The target is an antitoxin Xre/MbcA/ParS-like toxin-binding domain-containing protein from Bacteroidota.

Target sequence: MIKLEQYYPGDEEWTAFSTLYRSMPQLAVLTELKNRFLDESLVYVIVGIVGDAALAWAERKIPALDHLRPVDCVGNTGLERRLKTMLMRMG

Starting nanobody, numbered sequentially along the chain: EVQLVESGGGLVQPGGSLRLSCAASGFTLDEGDTIGWVRRAPGKGEELVARVGIGYGLTYYADSVKGRFTISADISKNTAYLQMNSLRVEDTAVYYCARGLKYRPGIITADIWGQGTLVTVSS

Modelled complex:
Amino acid sequence: MIKLEQYYPGDEEWTAFSTLYRSMPQLAVLTELKNRFLDESLVYVIVGIVGDAALAWAERKIPALDHLRPVDCVGNTGLERRLKTMLMRMG
Amino acid sequence: EVQLVESGGGLVQPGGSLRLSCAASGFTLDEGDTIGWVRRAPGKGEELVARVGIGYGLTYYADSVKGRFTISADISKNTAYLQMNSLRVEDTAVYYCARGLKYRPGIITADIWGQGTLVTVSS
């Protein structure tokens, strides 16, 4: 399996990317995701890419995350970078 | 040699269905890869049609094809698929599969492109 965090382009690139999602419509799922993720920029991007299914996706075991859930990546810099890389490849 | 080989194009009537295949050769698709489809109609620019993050649980579809097209991948067969239902004349185009698509206004790039397969929707 490819370790996607090795392709993480850096925090400046993530910040620029995530800014595109700050003006997304407020959804009820956004509030619930803010309770689960420490980095609010991740929440905006997840909701923007996934939409109404964002909470379900964030709790699903994801093969590209070594079968961890996106919510399980919180607090681990490497896993968070892997998640950000995934989102940047889909946004 | 690293390549993507498309198949499954052809002539179909409006309302019909086709399934395009995109077989990877010379490399192995894995759960970190993205595969997508770009189409080019005569006299028109390129349009990103669909993209799948193979092990991401995520897909993308252009508004023009949502609800009609389904992208998928099967790692065990080293192949991605585009199921095209309810085809319309405006879906007529050459369809290219690609790995690692990057879309910016006016420019679509990828690490690996297929050679394209023609889809013609006509009575």
């Amino acid at each position: 399996m490819i370790k996607l965090e090795q392709y993480y382009p850096g925090d400046e690139e993530w910040t620029a990317f995530s800014t595109l999602y700050r003006s997304m419509p407020q959804l009820a799922v956004l509030t619930e995701l803010k309770n689960r993720f420490l980095d609010e920029s991740l929440v905006y991007v997840i909701v923007g890419i996934v939409g109404d299914a964002a909470l379900a996706w964030a709790e699903r075991k994801i093969p590209a995350l070594d079968h961890l859930r996106p919510v399980d990546c919180v607090g681990n810099t490497g896993l968070e970078r892997r998640l950000k890389t995934m989102l940047m490849r889909m946004g | 040699e690293v390549q993507l080989v498309e198949s499954g194009g052809g002539l179909v009537q409006p309302g019909g269905s086709l399934r395009l295949s995109c077989a990877a050769s010379g490399f192995t698709l894995d759960e970190g890869d993205t595969i997508g489809w770009v189409r080019r109609a005569p006299g028109k620019g390129e349009e990103l049609v669909a993209r799948v993050g193979i092990g991401y649980g995520l897909t993308y579809y252009a508004d023009s094809v949502k609800g009609r097209f389904t992208i998928s991948a099967d790692i065990s067969k080293n192949t991605a698929y585009l199921q095209m239902n309810s085809l319309r004349v405006e879906d007529t185009a050459v369809y290219y599969c690609a790995r690692g698509l990057k879309y910016r206004p006016g420019i679509i790039t990828a690490d690996i492109w297929g050679q394209g397969t023609l889809v013609t929707v006509s009575s």

All structures and outcomes here are computed predictions, not measurements, and real binding may differ.

## Position 30 in CDR1

The first variant makes the substitution D30->L in the starting design, our initial reference. The aspartate rests against the target's I2.

The change is predicted to be very harmful, and the nanobody can no longer be placed reliably. Leucine looks like a natural partner for isoleucine, so that contact alone doesn't explain the result.

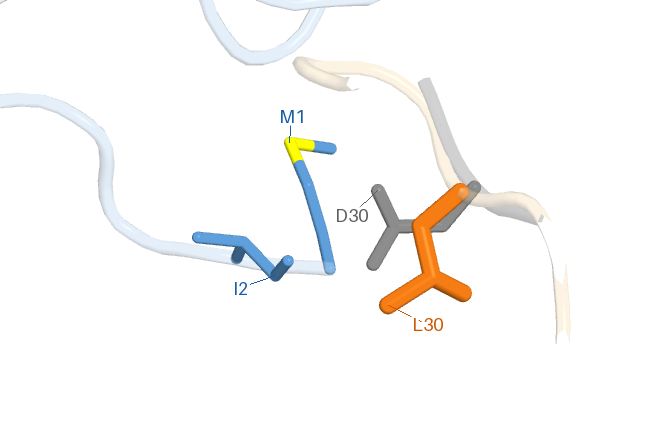
D30->L overlaid on the reference pose near target M1 and I2, with the old side chain gray, the new one orange and the target's residues blue. Dashes in these pictures mark polar contacts in a single prediction; the text counts only contacts that most of the models share.

## Two alanines in CDR2

Next come V52->A and Y56->A. V52 only grazes the target's M90, whereas Y56 lies against target L4, A64, M86, R89 and M90, and hydrogen-bonds through its backbone to target W57.

This pair is predicted to be harmful. A56 keeps the backbone bond but packs only against target M86, and the binder's R51 loses its hydrogen bond to the backbone of target R89. Removing the large ring is the likeliest cause, though V52->A may contribute.

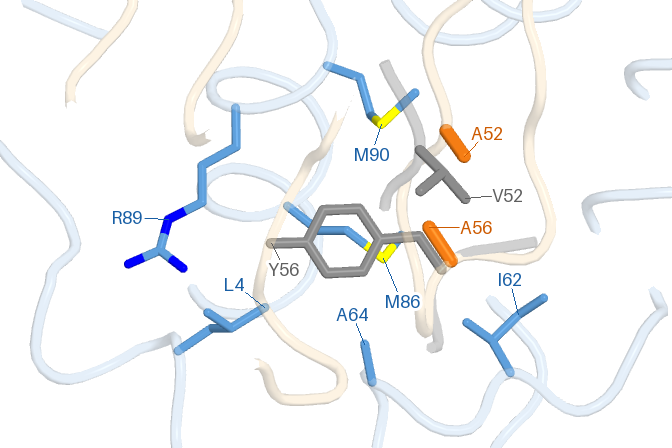
Y56->A and V52->A, with target L4, I62, A64, M86, R89 and M90.

## Serine at 53, phenylalanine at 56

G53->S adds a side chain where glycine brushes target M90, while Y56->F takes the hydroxyl off the tyrosine nestled among target A64, M86, R89 and M90.

Together they are predicted to be harmful. S53 now meets target M90, and F56 trades target R89 and M90 for I62 and L65. The binder's R51 again loses its bond to target R89, and its E31 leaves target P63. Either substitution could be unsettling the loop.

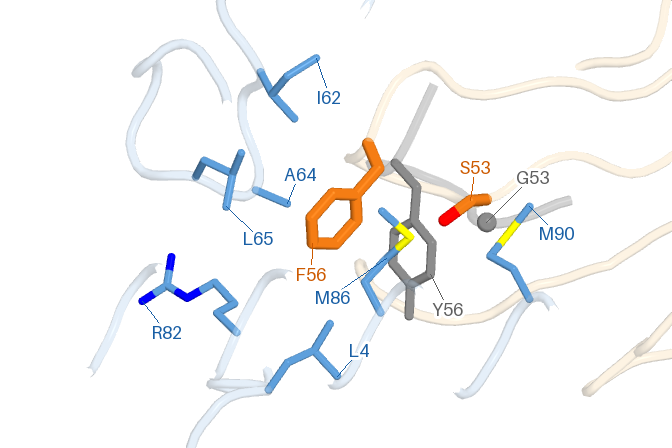
Y56->F and G53->S, with target residues including I62, A64, L65, M86 and M90.

## Aspartate at 31

E31->D keeps the negative charge but shortens a side chain that leans on the target's P63.

The prediction is that this is harmful. D31 only skims target P63 and A64, probably for lack of reach. The bond from binder R51 to target R89 disappears too, as does the contact between binder Y56 and target L4.

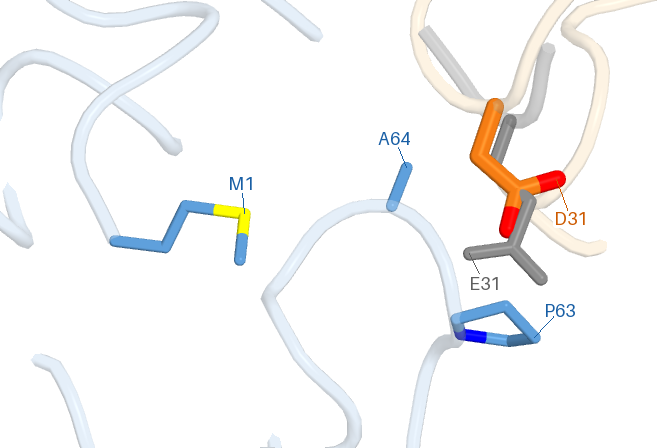
E31->D beside target M1, P63 and A64.

## Valine at 55

G55->V replaces a CDR2 glycine whose backbone hydrogen-bonds to the backbone of target A64.

This substitution is predicted to be helpful, and the variant becomes the reference. Valine keeps the bond and adds nonpolar contact with A64, a good chemical match for its methyl groups.

The pose also shifts. Binder L58 reaches target V50, binder K102 meets target G91, and binder K66 forms a salt bridge with target D52. Meanwhile, binder E31 leaves target P63, and binder G32 and R51 lose their bonds to target R89. The benefit may owe as much to this resettling as to the valine's own contact.

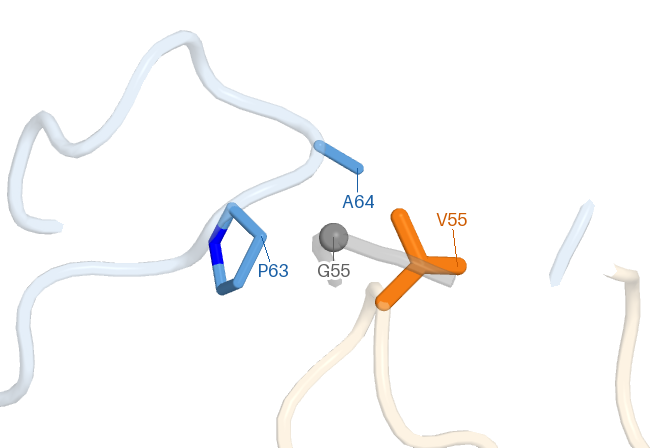
G55->V beside target P63 and A64.

## Isoleucine at 56, phenylalanine at 103

With V55 in place, this variant combines Y56->I and Y103->F. Y56 now lies against target A64, M86 and M90, still bonded to W57, while Y103 in CDR3 makes glancing contact with target Y21.

The combination is predicted to be very harmful and yields no dependable binding pose. A branched isoleucine may be a poor stand-in for the flat ring at 56, but this variant doesn't separate the two substitutions.

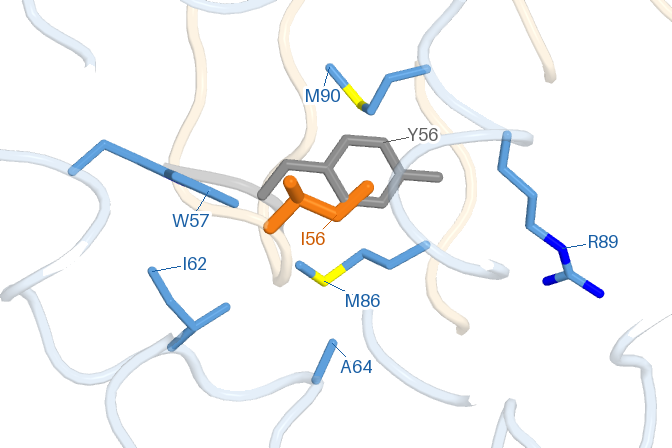
Y56->I among target W57, I62, A64, M86, R89 and M90.

## Phenylalanines at 51 and 103

Here R51->F accompanies Y103->F. In the reference, R51 hydrogen-bonds to the backbone of target M90, and Y103 just brushes target Y21.

The pair is predicted to be helpful, so both join V55 in the new reference. F51 has no consistent target contact, but F103 settles against target I49 and M90 and forms a backbone-to-backbone hydrogen bond with M90. Binder K102 exchanges its contact with target G91 for a bond to the backbone of target R89. The salt bridge to target D52 goes, along with binder L58's contact with M90.

Without its hydroxyl, the ring at 103 plausibly sits more comfortably against these nonpolar side chains, and removing the arginine may free M90's backbone for CDR3. Neither substitution can take the credit alone.

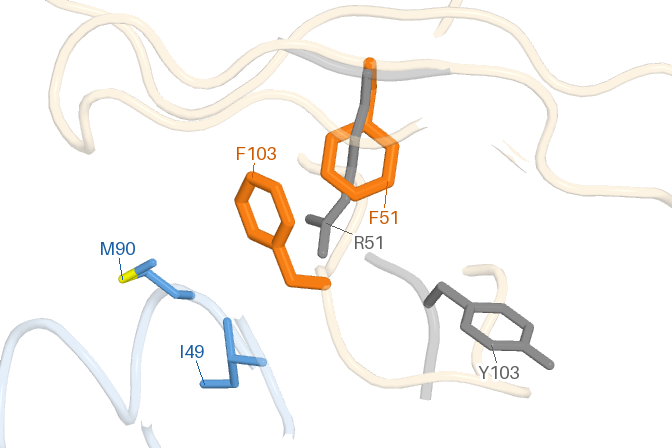
Y103->F and R51->F near target I49 and M90, with the old binder overlaid on the new pose.

## Methionine at 103, valine at 104

F103->M and R104->V alter neighbors in CDR3. F103 sits against target I49 and M90, and R104 lies along target Y21 and G91.

These changes are predicted to be very harmful. M103 only skims target Y21, G48 and I49 and lacks the backbone bond to M90, while V104 hardly reaches target G91. A flexible methionine may anchor the loop less well than a ring, and valine has neither arginine's length nor its charge.

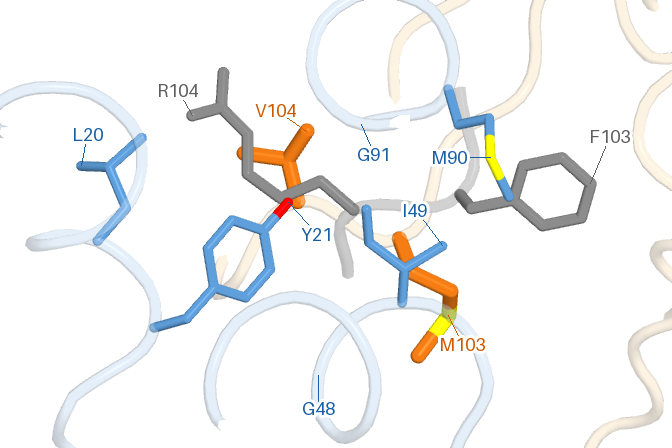
F103->M and R104->V, with target L20, Y21, G48, I49, M90 and G91.

## Tyrosine at 104

R104->Y changes only the arginine that contacts target Y21 and G91.

On its own, it is predicted to be very harmful. The tyrosine keeps just a faint contact with G91, binder F103 stops packing against target M90, and binder P105 leaves target M24. Arginine seems to help seat the whole loop, perhaps because its long, positive side chain suits both an aromatic ring and the target's C-terminus at G91.

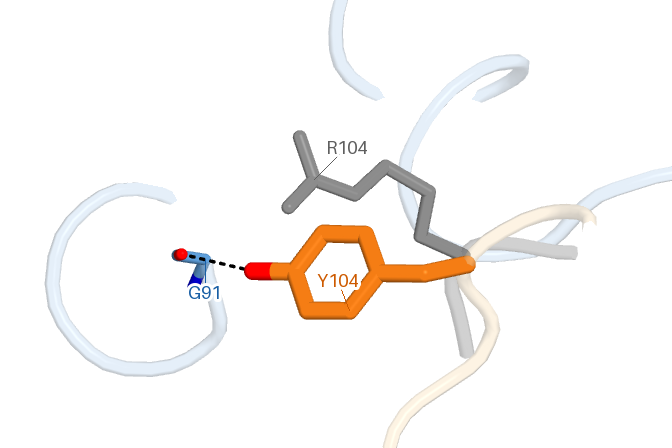
R104->Y beside target G91, with the old binder overlaid on the new pose.

## Isoleucine at 55, leucine at 56

Back in CDR2, V55->I comes with Y56->L. V55 bonds to the backbone of target A64, and Y56 contacts target W57, A64, M86 and M90.

The effect is predicted to be very harmful, leaving the binder's placement uncertain. Along with the earlier isoleucine at 56, this hints that hydrophobicity cannot replace tyrosine's shape, although the extra bulk at 55 could also matter.

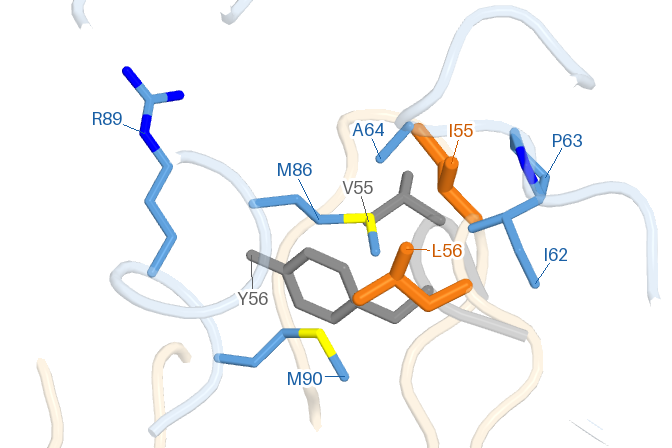
Y56->L and V55->I overlaid on the reference pose, near target residues including P63, A64, M86 and M90.

## Leucine at 105

P105->L replaces the CDR3 proline that rests on target M24.

Leucine here is predicted to be very harmful. It merely grazes target L20, and binder F103 loses both its packing against target I49 and M90 and its backbone bond. Proline restricts backbone motion, so it probably holds the loop in a shape that presents F103 to the target.

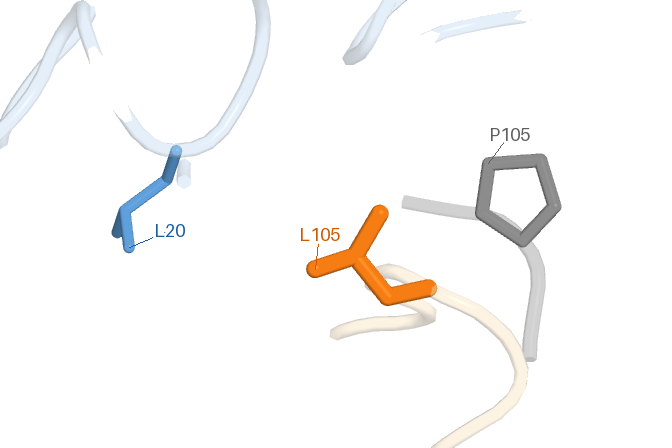
P105->L near target L20, with the old binder overlaid on the new pose.

## Valine at 54

I54->V trims one carbon from a CDR2 residue that has only marginal contact with target P63.

Small as it is, the substitution is predicted to be very harmful, and no reliable pose emerges. The target contacts don't explain this, though I54 might support the loop from within.

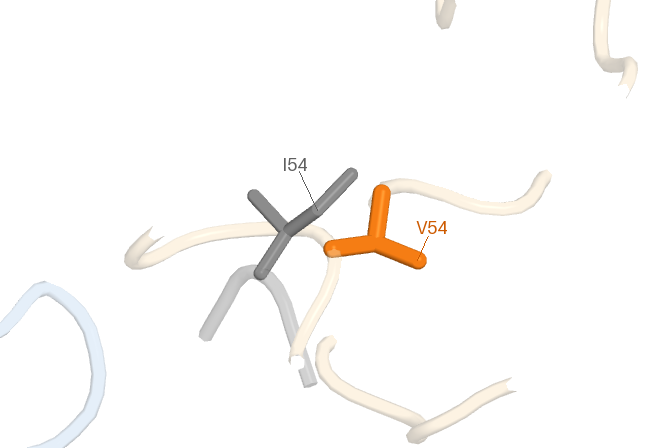
I54->V overlaid on the reference pose, with no target residue close enough to draw.

## Arginine at 54, valine at 57

This variant pairs I54->R with G57->V. I54 sits at the edge of target P63, and the backbone of G57 hydrogen-bonds to target R60.

The two are predicted to be very harmful, with no trustworthy placement of the binder. A charge at 54 may be hard to accommodate, or the loop may need a backbone bend at 57 that glycine allows and valine resists.

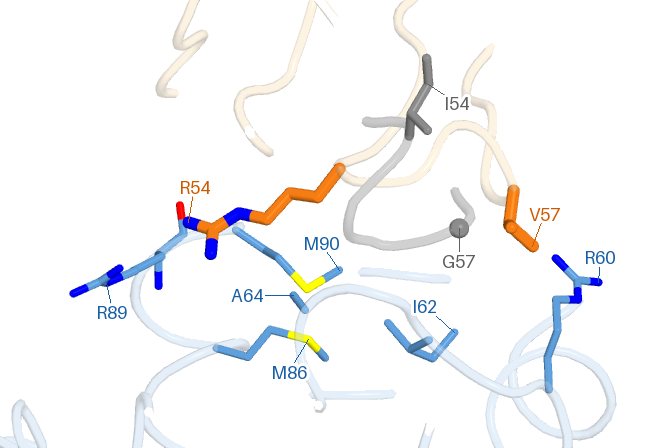
G57->V and I54->R overlaid on the reference pose, near target residues including R60, I62, A64 and M86.

## Methionine at 103, tyrosine at 104

F103->M and R104->Y now appear together, replacing the ring against target I49 and M90 and the arginine against target Y21 and G91.

This pairing is also predicted to be very harmful. M103 moves to target V50, and Y104 takes over target M24 from binder P105. The hydrogen bonds from CDR3 to the backbones of target R89 and M90 vanish, and the new packing apparently cannot make up for them.

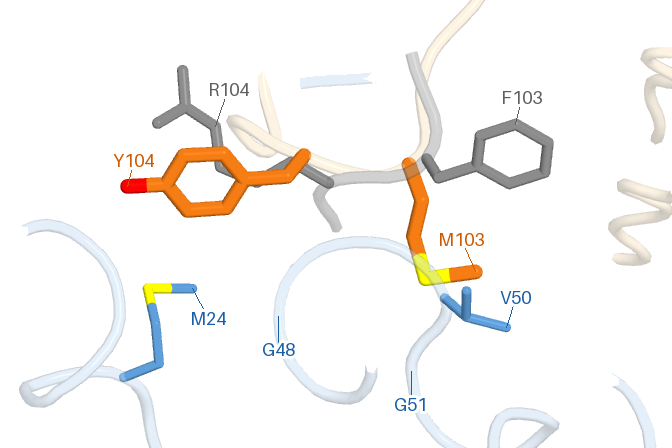
R104->Y and F103->M near target M24, G48, V50 and G51, with the old binder overlaid on the new pose.

## Valine at 54, leucine at 55

I54->V is combined with V55->L. I54 lightly touches target P63, while V55 makes the backbone bond to target A64.

The result is predicted to be harmful, though less so than I54->V alone. V54 still grazes P63, L55 keeps the bond and lies against both P63 and A64, and binder L58 regains target M90. Leucine's added packing may partly offset the cost of valine at 54.

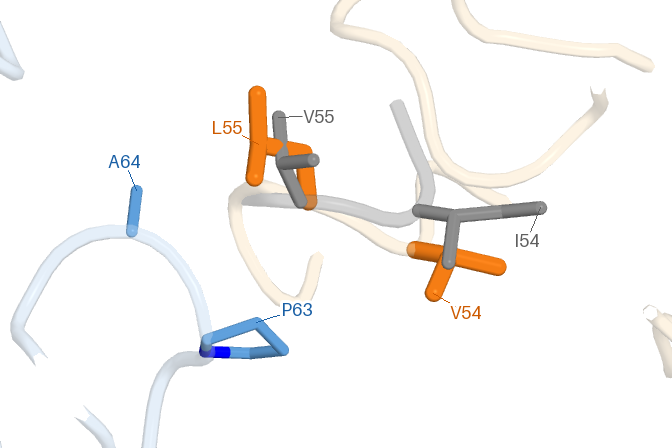
V55->L and I54->V beside target P63 and A64.

## Asparagine at 56, serine at 103

Y56->N and F103->S put small polar side chains in place of two rings, one against target A64, M86 and M90, the other against target I49 and M90.

Losing both is predicted to be very harmful, and the binder finds no convincing pose. Either loss could be responsible, since neither replacement is well suited to covering a nonpolar surface.

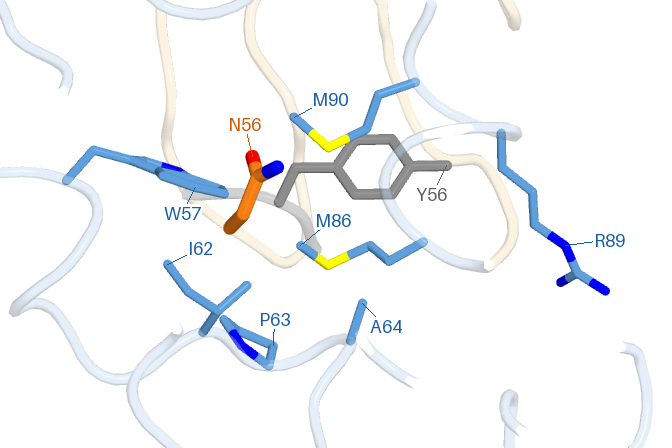
Y56->N overlaid on the reference pose, near target residues including W57, A64, M86 and M90.

## What the target wants

The best design carries R51->F, G55->V and Y103->F, which together are predicted to be very helpful relative to the start.

Final sequence: EVQLVESGGGLVQPGGSLRLSCAASGFTLDEGDTIGWVRRAPGKGEELVAFVGIVYGLTYYADSVKGRFTISADISKNTAYLQMNSLRVEDTAVYYCARGLKFRPGIITADIWGQGTLVTVSS

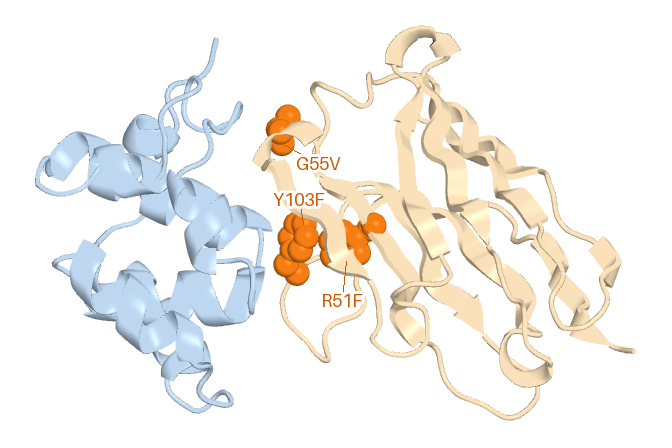
The final complex, with the target pale blue, the binder pale orange and the side chains that differ from the start as orange spheres.

The predictions favor a binder that brings two aromatic rings to the nonpolar surface around target M90 and secures both loops with backbone hydrogen bonds.

In CDR2, that means tyrosine at 56 against target A64, M86 and M90, valine rather than glycine at 55, and glycine retained at 57. The backbones of 55, 56 and 57 bond to target A64, W57 and R60 respectively, while binder L58 covers target V50 and W57.

In CDR3, the favored arrangement has K102 bonded to the backbone of target R89, phenylalanine at 103 against target I49 and M90, arginine at 104 along target Y21 and G91, and proline at 105 on target M24. The predicted benefit of F103 comes in company with F51, so the two are best kept together.

The predictions argue against nonaromatic residues at 56 and 103, although those substitutions always come paired with another. They also disfavor tyrosine at 104, leucine at 105, shortening I54 and, in the starting design, D30->L and E31->D. Even a residue with little target contact can matter, probably by keeping its neighbors in place.